# Side-chain changes in a minibinder against an Agathobacter rectalis DUF488 protein

The target, a DUF488 domain-containing protein from Agathobacter rectalis: MALKEIKTGYFAKTKVYSDNGYRPYSISRITPKGCKCGEIKDLAPSWELLKGYKNGMITSGDYTSKYWQMLSSKDVEILLKEKLITLTPEEKGIVLLCYEKNPEDCHRSILASYCNQKFNMKIEEYDLQKDKNINKDEDKDEYEQIELDL

The starting binder, 65 residues long: NRSNMTPEEKEKEIREIFQFFLQEMREYMDYVEELEEQGEKSDFEEEDIEEMIREFLDLVKKVLN

Modelled complex:
Amino acid sequence: MALKEIKTGYFAKTKVYSDNGYRPYSISRITPKGCKCGEIKDLAPSWELLKGYKNGMITSGDYTSKYWQMLSSKDVEILLKEKLITLTPEEKGIVLLCYEKNPEDCHRSILASYCNQKFNMKIEEYDLQKDKNINKDEDKDEYEQIELDL
Amino acid sequence: NRSNMTPEEKEKEIREIFQFFLQEMREYMDYVEELEEQGEKSDFEEEDIEEMIREFLDLVKKVLN
């Protein structure tokens, strides 16, 4: 069984990800209709959580804790692994998408930290600069993934 | 949701919902602009805008009720 990767990214680069072997999935409340991607809506933050953070009613640390609580109420590991098992042998992994260009402005970086800590995953933001320079064999270090137990 | 919000509290909440809506619109427009810069036809969809407006209206409705 080939090991599959999980990356994070943003909607405007969806074609880059899919062209490089990563199946895209939205984790936003609203997914652009024209975006060629799937959805994992259970991973999107609730309106209540977003309002508190965006309005300055809670700190970024409080937001992180509350989003972790939301994730803890869900079967996050199963949600992600169910997508990985659907990949073709040619696909390298999946990429989880939000709108924000900077991953630190988006819940996707928090989700990555949660999964890395709770499930020993190696999720990180897609390195767009690396693809410009090495599109072939030099991506081996980017094969940080979940080993599938079948 | 708190029951018996004062009119002033309701107005403040609606203004916060509106600011969130404006931020969502800005993020969506940035997405469309970046796609256009990549040489793709615009993926602008009126349905995306309509969904964001519906979300805004639903949140406002909850405050008013």

The binder lays two helices across the site. At one end, the target offers a helical patch around Trp47 and Leu50, edged by Lys51, Lys54 and Asn55. At the other, it presents loops carrying Phe11 to Lys13, Ile30 to Pro32, and Tyr99 and Glu100, with Tyr10 and Lys33 alongside. All the structures and outcomes here are computed predictions, untested by experiment.

## Trial 1: E16Q

Binder Glu16, on the first helix, touches target Asn55 and hydrogen-bonds to it. Following E16Q, the target is predicted to be bound about as well as by the starting design, which remains the running best.

Gln16 bonds to target Asn55 through its own backbone and meets target Met57. The negative charge seems dispensable here.

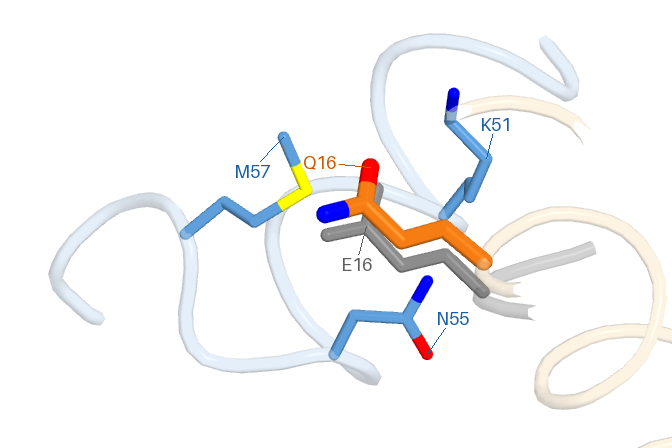
E16Q, with the old side chain gray, the new one orange, and target Lys51, Asn55 and Met57 blue. Here and below, any dashes link polar atoms that lie close in one sampled model; the discussion ignores those that don't recur across predictions.

## Trial 2: M52I

Binder Met52, on the second helix, rests against target Ile30. With M52I, predicted binding goes up, and the change is carried forward.

Ile52 keeps the same partner. Binder Glu55 now also reaches target Ile30, while binder Glu27 eases off target Glu100. A shorter, branched side chain may make this hydrophobic contact with less flexibility to give up than methionine.

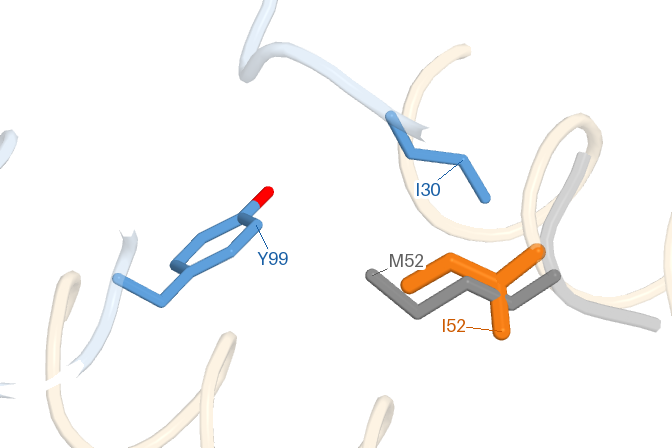
M52I with target Ile30 and Tyr99.

## Trial 3: E13D

Binder Glu13, early in the first helix, lies against target Lys51 and forms a salt bridge with it. After E13D, the modelled complex is about as stable as before, and the running best stands.

Asp13 loses the close packing but keeps the salt bridge, suggesting that glutamate's extra methylene adds little.

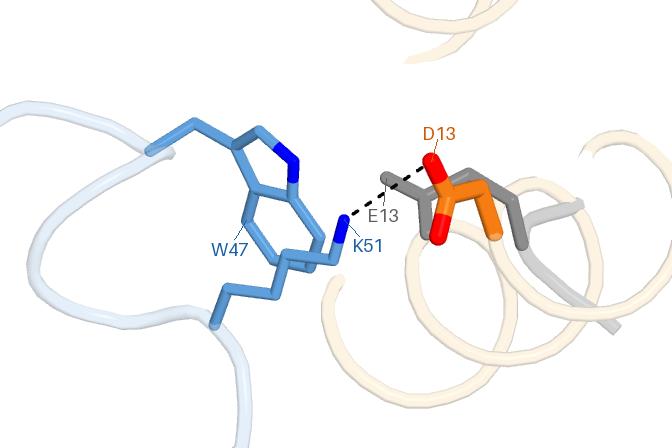
E13D with target Trp47 and Lys51.

## Trial 4: Y28Q

Binder Tyr28, on the first helix, sits against target Tyr99. Y28Q is predicted to be a strongly affinity-reducing change and is dropped.

Gln28 turns to target Pro32 and Lys33, hydrogen-bonding to the latter's backbone. Meanwhile, binder Tyr31 also loses target Tyr99, and binder Glu34 loses target Tyr10. The aromatic ring probably organizes this part of the interface in a way the new polar contact cannot.

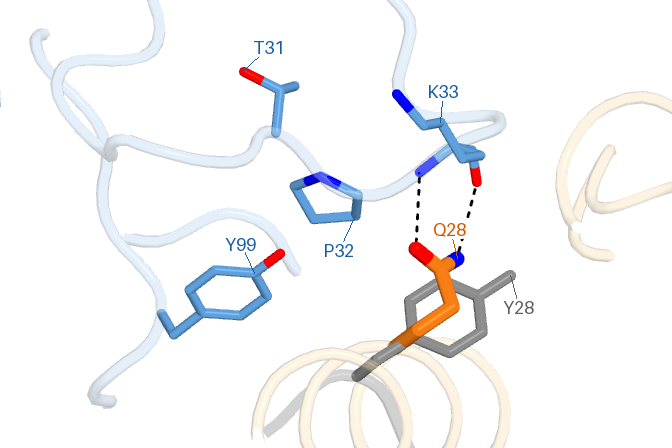
Y28Q with target Thr31, Pro32, Lys33 and Tyr99.

## Trial 5: D48Y

Binder Asp48, on the second helix, touches target Pro32 and Lys33 and hydrogen-bonds to that lysine's backbone. Once D48Y is introduced, the design is expected to be a much weaker binder, so aspartate stays.

Tyr48 spreads over target Ile30, Thr31, Pro32 and Tyr99, with a hydrogen bond to the last. That broader contact apparently cannot replace a small carboxylate fitted to the target's main chain.

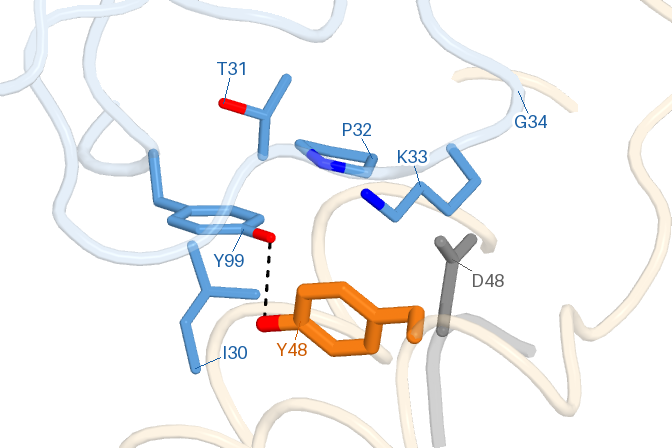
D48Y with target Ile30, Thr31, Pro32, Lys33, Gly34 and Tyr99.

## Trial 6: D48E

This change lengthens binder Asp48 while preserving its charge beside target Pro32 and Lys33. Following D48E, the target is predicted to be bound worse than by the running best, and the change is set aside.

Glu48 makes the same contacts, including the backbone hydrogen bond, so these do not explain the loss. Taken with D48Y, the result suggests a spacing that suits a short side chain.

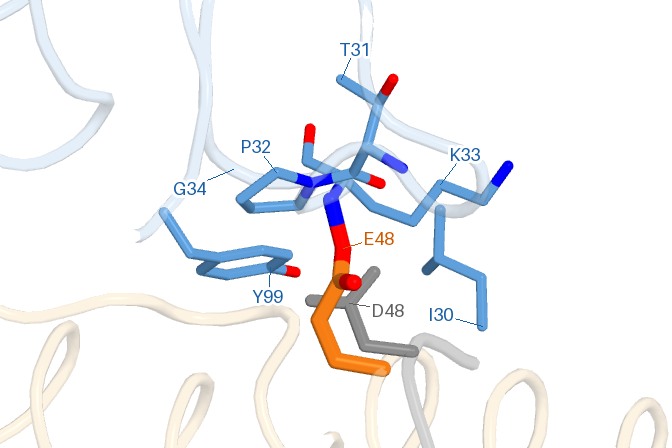
D48E with target Ile30, Thr31, Pro32, Lys33, Gly34 and Tyr99.

## Trial 7: E27R

Binder Glu27, on the first helix, forms a salt bridge with target Lys54 and touches target Tyr99, close to the like charge of target Glu100. With E27R, computed binding stays about level, and glutamate is retained.

Arg27 still touches target Tyr99 and now pairs with target Glu100. Trading one salt bridge for another plausibly leaves little net difference.

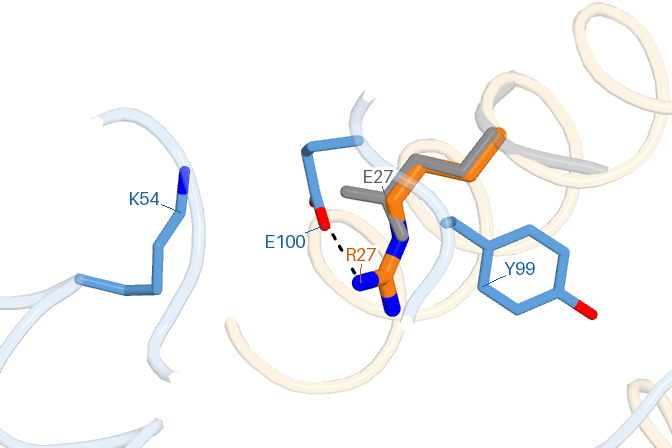
E27R with target Lys54, Tyr99 and Glu100.

## Trial 8: E24P

Binder Glu24, midway along the first helix, only grazes target Ile30. Owing to E24P, the modelled complex weakens, and the change is not kept.

Pro24 reaches target Trp47, but contacts earlier in the helix rearrange, with binder Ile17 leaving that tryptophan. Proline lacks the amide hydrogen needed for helical bonding, so a distorted helix is the likely cost.

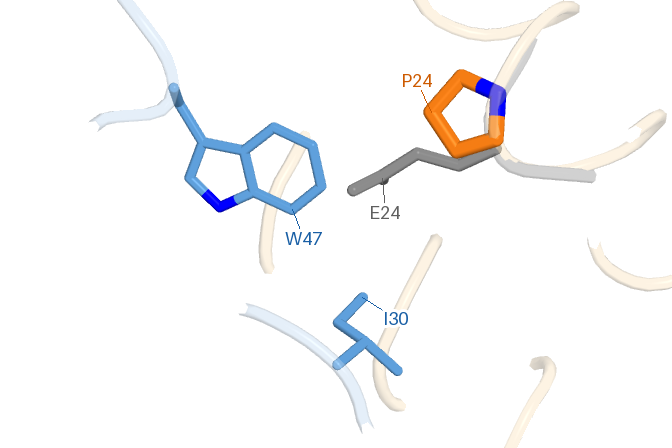
E24P with target Ile30 and Trp47.

## Trial 9: E34N

Binder Glu34, late in the first helix, touches target Tyr10 and Ala12, hydrogen-bonds to that tyrosine and forms a salt bridge with target Lys13. E34N is computed to reduce affinity and is discarded.

Asn34 keeps only target Ala12. The shorter, neutral amide appears to lack both the reach for the hydrogen bond and the charge for the lysine.

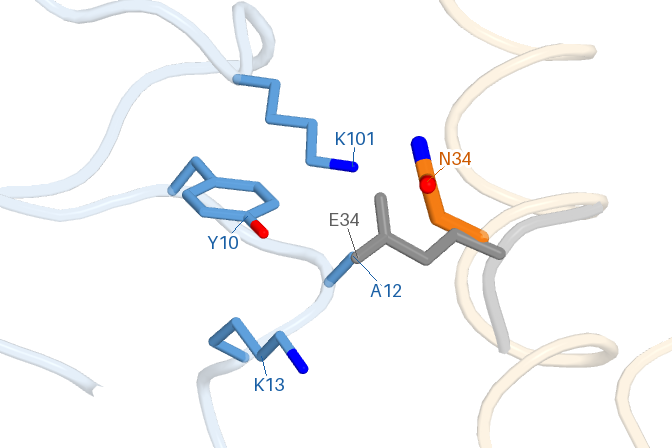
E34N with target Tyr10, Ala12, Lys13 and Lys101.

## Trial 10: I17Y

Binder Ile17, on the first helix, leans on target Trp47. Once I17Y is introduced, the design becomes a weaker binder in the prediction, so isoleucine stays.

Tyr17 meets the same tryptophan and gains no other partner. Target Lys51 loses its packing with binder Glu13 and pairs with binder Glu16. The larger ring may fit awkwardly, though the contacts give no clear cause.

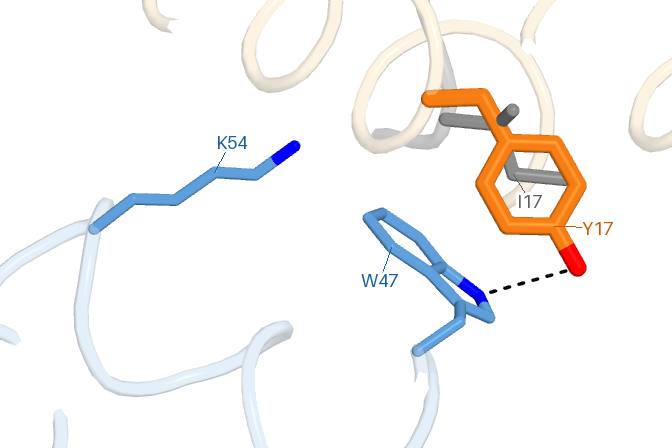
I17Y with target Trp47 and Lys54.

## Trial 11: Y31W

Binder Tyr31, on the first helix, nestles among target Phe11, Ala12, Pro32 and Tyr99. Following Y31W, the target is expected to be bound far worse than by the running best, which is unchanged.

Trp31 keeps those partners and adds target Gly34 and Cys35, but binder Glu34 loses its hold on target Tyr10, as it does with Y28Q. The indole is probably too bulky to sit here without displacing its neighbours.

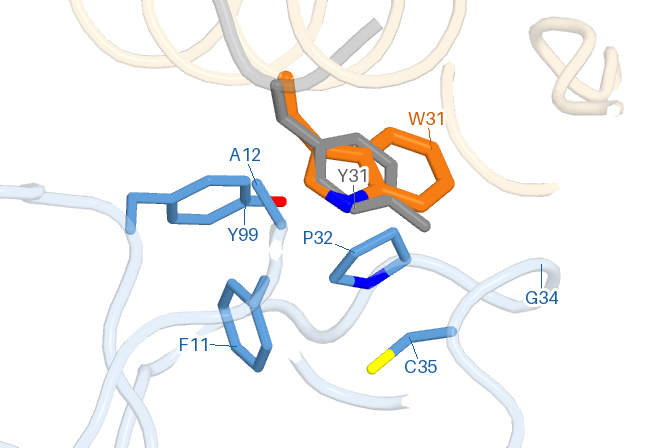
Y31W with target Phe11, Ala12, Pro32, Gly34, Cys35 and Tyr99.

## Trial 12: E16D

In the running best, binder Glu16 lies against target Asn55. With E16D, predicted binding stays put, and the change is not adopted.

Asp16 merely brushes target Trp47, Lys51 and Asn55. Together with E16Q, this suggests that the glutamate's own contacts contribute little.

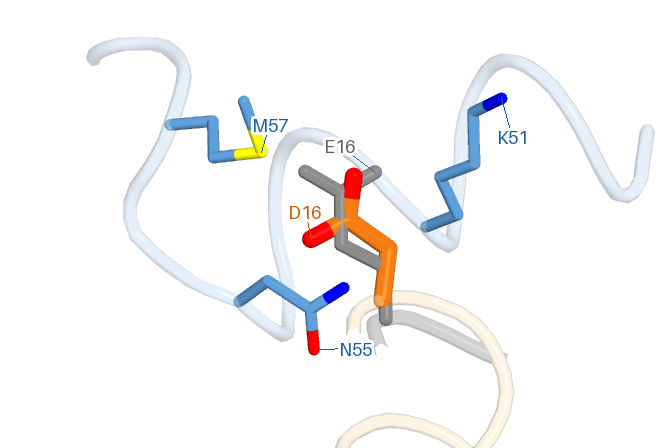
E16D with target Lys51, Asn55 and Met57.

## Trial 13: I52A

Binder Ile52, in contact with target Ile30, is cut back to a methyl group. Owing to I52A, the complex is predicted to weaken, so isoleucine is retained.

Ala52 hardly reaches target Ile30, and binder Glu55 loses its contact there too. Alongside M52I, this points to a need for enough hydrophobic bulk in a compact shape.

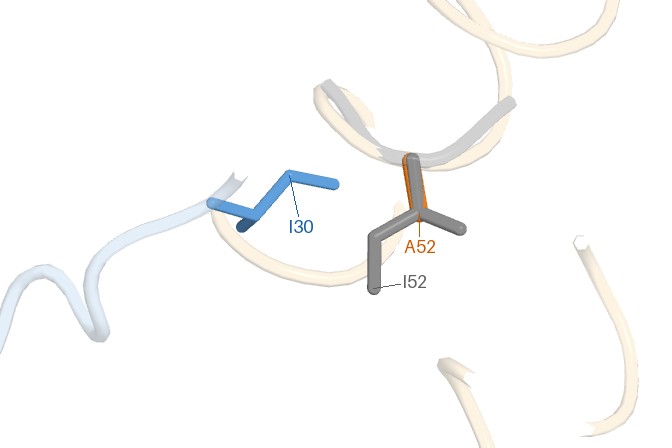
I52A with target Ile30.

## Trial 14: L59F

Binder Leu59, late in the second helix, touches target Trp47. L59F is modelled as a roughly affinity-neutral change, and leucine stays.

Phe59 extends across target Trp47, Glu48 and Lys51, while binder Ile17 moves from that tryptophan to the lysine. The ring seems to redistribute packing around this patch without improving it.

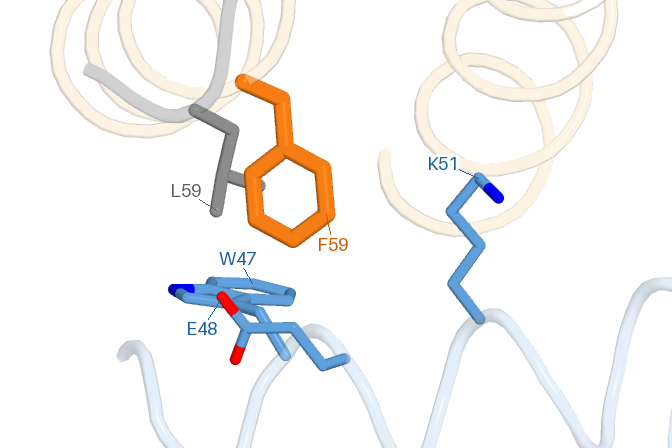
L59F with target Trp47, Glu48 and Lys51.

## Trial 15: Q38Y

Binder Gln38, at the end of the first helix, hydrogen-bonds to the backbone of target Ala12. Once Q38Y is introduced, the design is predicted to bind more weakly, and the change is dropped.

Tyr38 instead touches and hydrogen-bonds to target Lys13. A bond to a mobile lysine side chain may be worth less than one to the main chain.

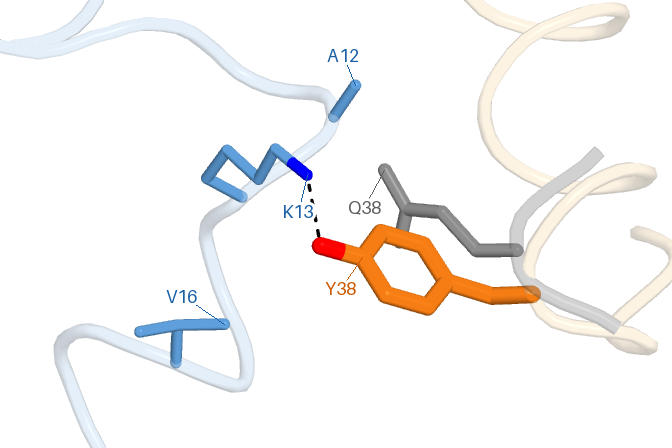
Q38Y with target Ala12, Lys13 and Val16.

## Trial 16: Q23H

Binder Gln23, midway along the first helix, makes only glancing contact with target Lys54. Following Q23H, the target is predicted to be bound better than by the running best, and the change joins M52I.

His23 lies against target Gly56 and Glu100, hydrogen-bonding to the glutamate. Elsewhere, binder Glu13 gains a hydrogen bond to target Trp47. The imidazole probably helps by bringing packing and polar bonding to an underused position.

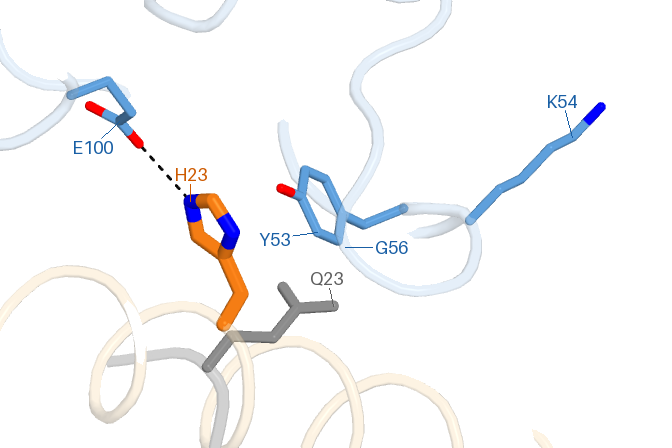
Q23H with target Tyr53, Lys54, Gly56 and Glu100.

## Trial 17: E16R

Binder Glu16 now touches target Trp47 and hydrogen-bonds to the backbone of target Gly52. With E16R, computed binding goes down, so glutamate stays.

Arg16 meets target Met57 and bonds through its backbone to target Asn55. The binder shifts on the target, and its Glu13 and Ile17 both lose target Trp47. Since glutamine and aspartate were tolerated in earlier backgrounds, the trouble may be a long, positive side chain near the target's lysines.

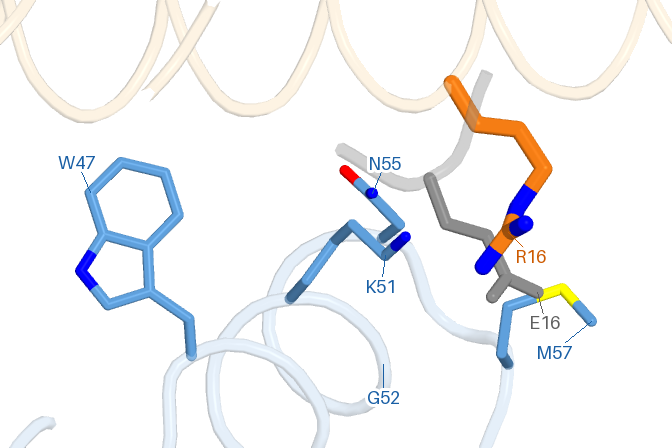
E16R with target Trp47, Lys51, Gly52, Asn55 and Met57.

## Trial 18: F20L

Binder Phe20, on the first helix, contacts target Arg29, Trp47 and Leu50. Owing to F20L, the modelled complex strengthens, and this variant becomes the running best.

Leu20 gives up target Arg29, keeps Trp47 and Leu50, and adds Lys51 and Lys54, while its backbone bonds to target Asn55. Binder Glu16 gains a salt bridge with target Lys51, although binder Glu13 and Ile17 leave the tryptophan. The smaller side chain may let the helix settle more snugly against this patch.

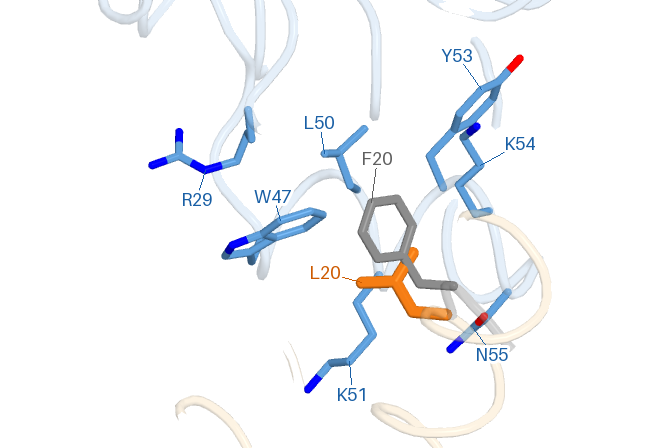
F20L with target Arg29, Trp47, Leu50, Lys51, Tyr53, Lys54 and Asn55.

## Trial 19: E24L

Binder Glu24 now rests on target Trp47 and forms a salt bridge with target Lys54. E24L is predicted to leave affinity about the same and is not carried forward.

Leu24 keeps the tryptophan contact without the salt bridge. Binder Phe21 gains contact with that ring as binder Phe56 loses it. Hydrophobic packing may offset the lost ion pair, and the tolerance of helix-friendly leucine supports a backbone explanation for E24P.

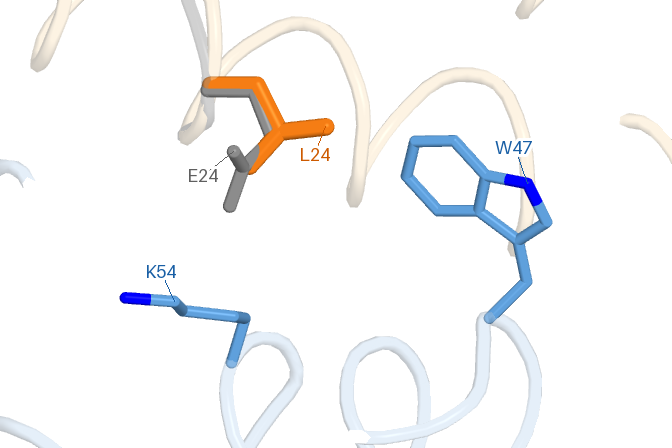
E24L with target Trp47 and Lys54.

## The resulting design and what the target wants

The overall best design carries F20L, Q23H and M52I, and is predicted to bind far better than the start, with a confidently modelled interface.

Its sequence: NRSNMTPEEKEKEIREIFQLFLHEMREYMDYVEELEEQGEKSDFEEEDIEEIIREFLDLVKKVLN

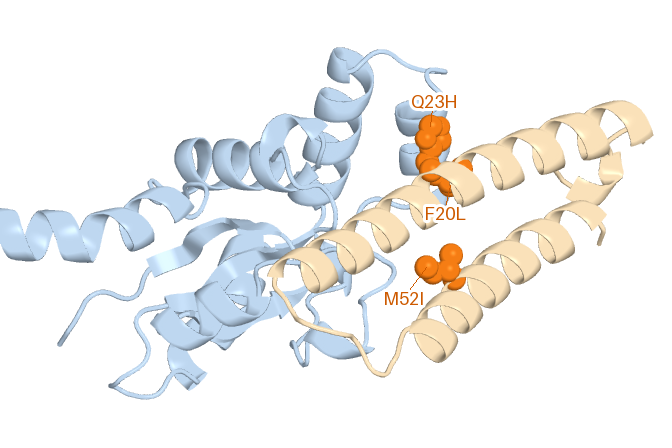
The whole final complex, with the target pale blue, the binder pale orange, and the side chains changed by F20L, Q23H and M52I as orange spheres.

Against the target's loops, the predictions favor tyrosines at binder positions 28 and 31, both meeting target Tyr99. Around them they favor polar groups of the right reach: binder Glu34 for target Tyr10 and Lys13, and binder Gln38 and Asp48 for the backbones of target Ala12 and Lys33, respectively.

On the hydrophobic patches they favor medium-sized aliphatic side chains, with binder Ile52 on target Ile30 and binder Leu20 on target Trp47 and Leu50. Histidine is preferred at binder position 23, though its partner varies: in the final model it bonds to the backbone of target Lys54 instead of to Glu100. Binder positions 13, 16, 24, 27 and 59 allow some latitude.

The predictions argue against extra bulk at binder positions 17, 31, 38 and 48, against removing the ring at 28 or trimming 34 and 52, and against proline at 24 or arginine at 16. On this surface, touching more of the target appears to matter less than fitting without disturbing the existing aromatic and polar anchors.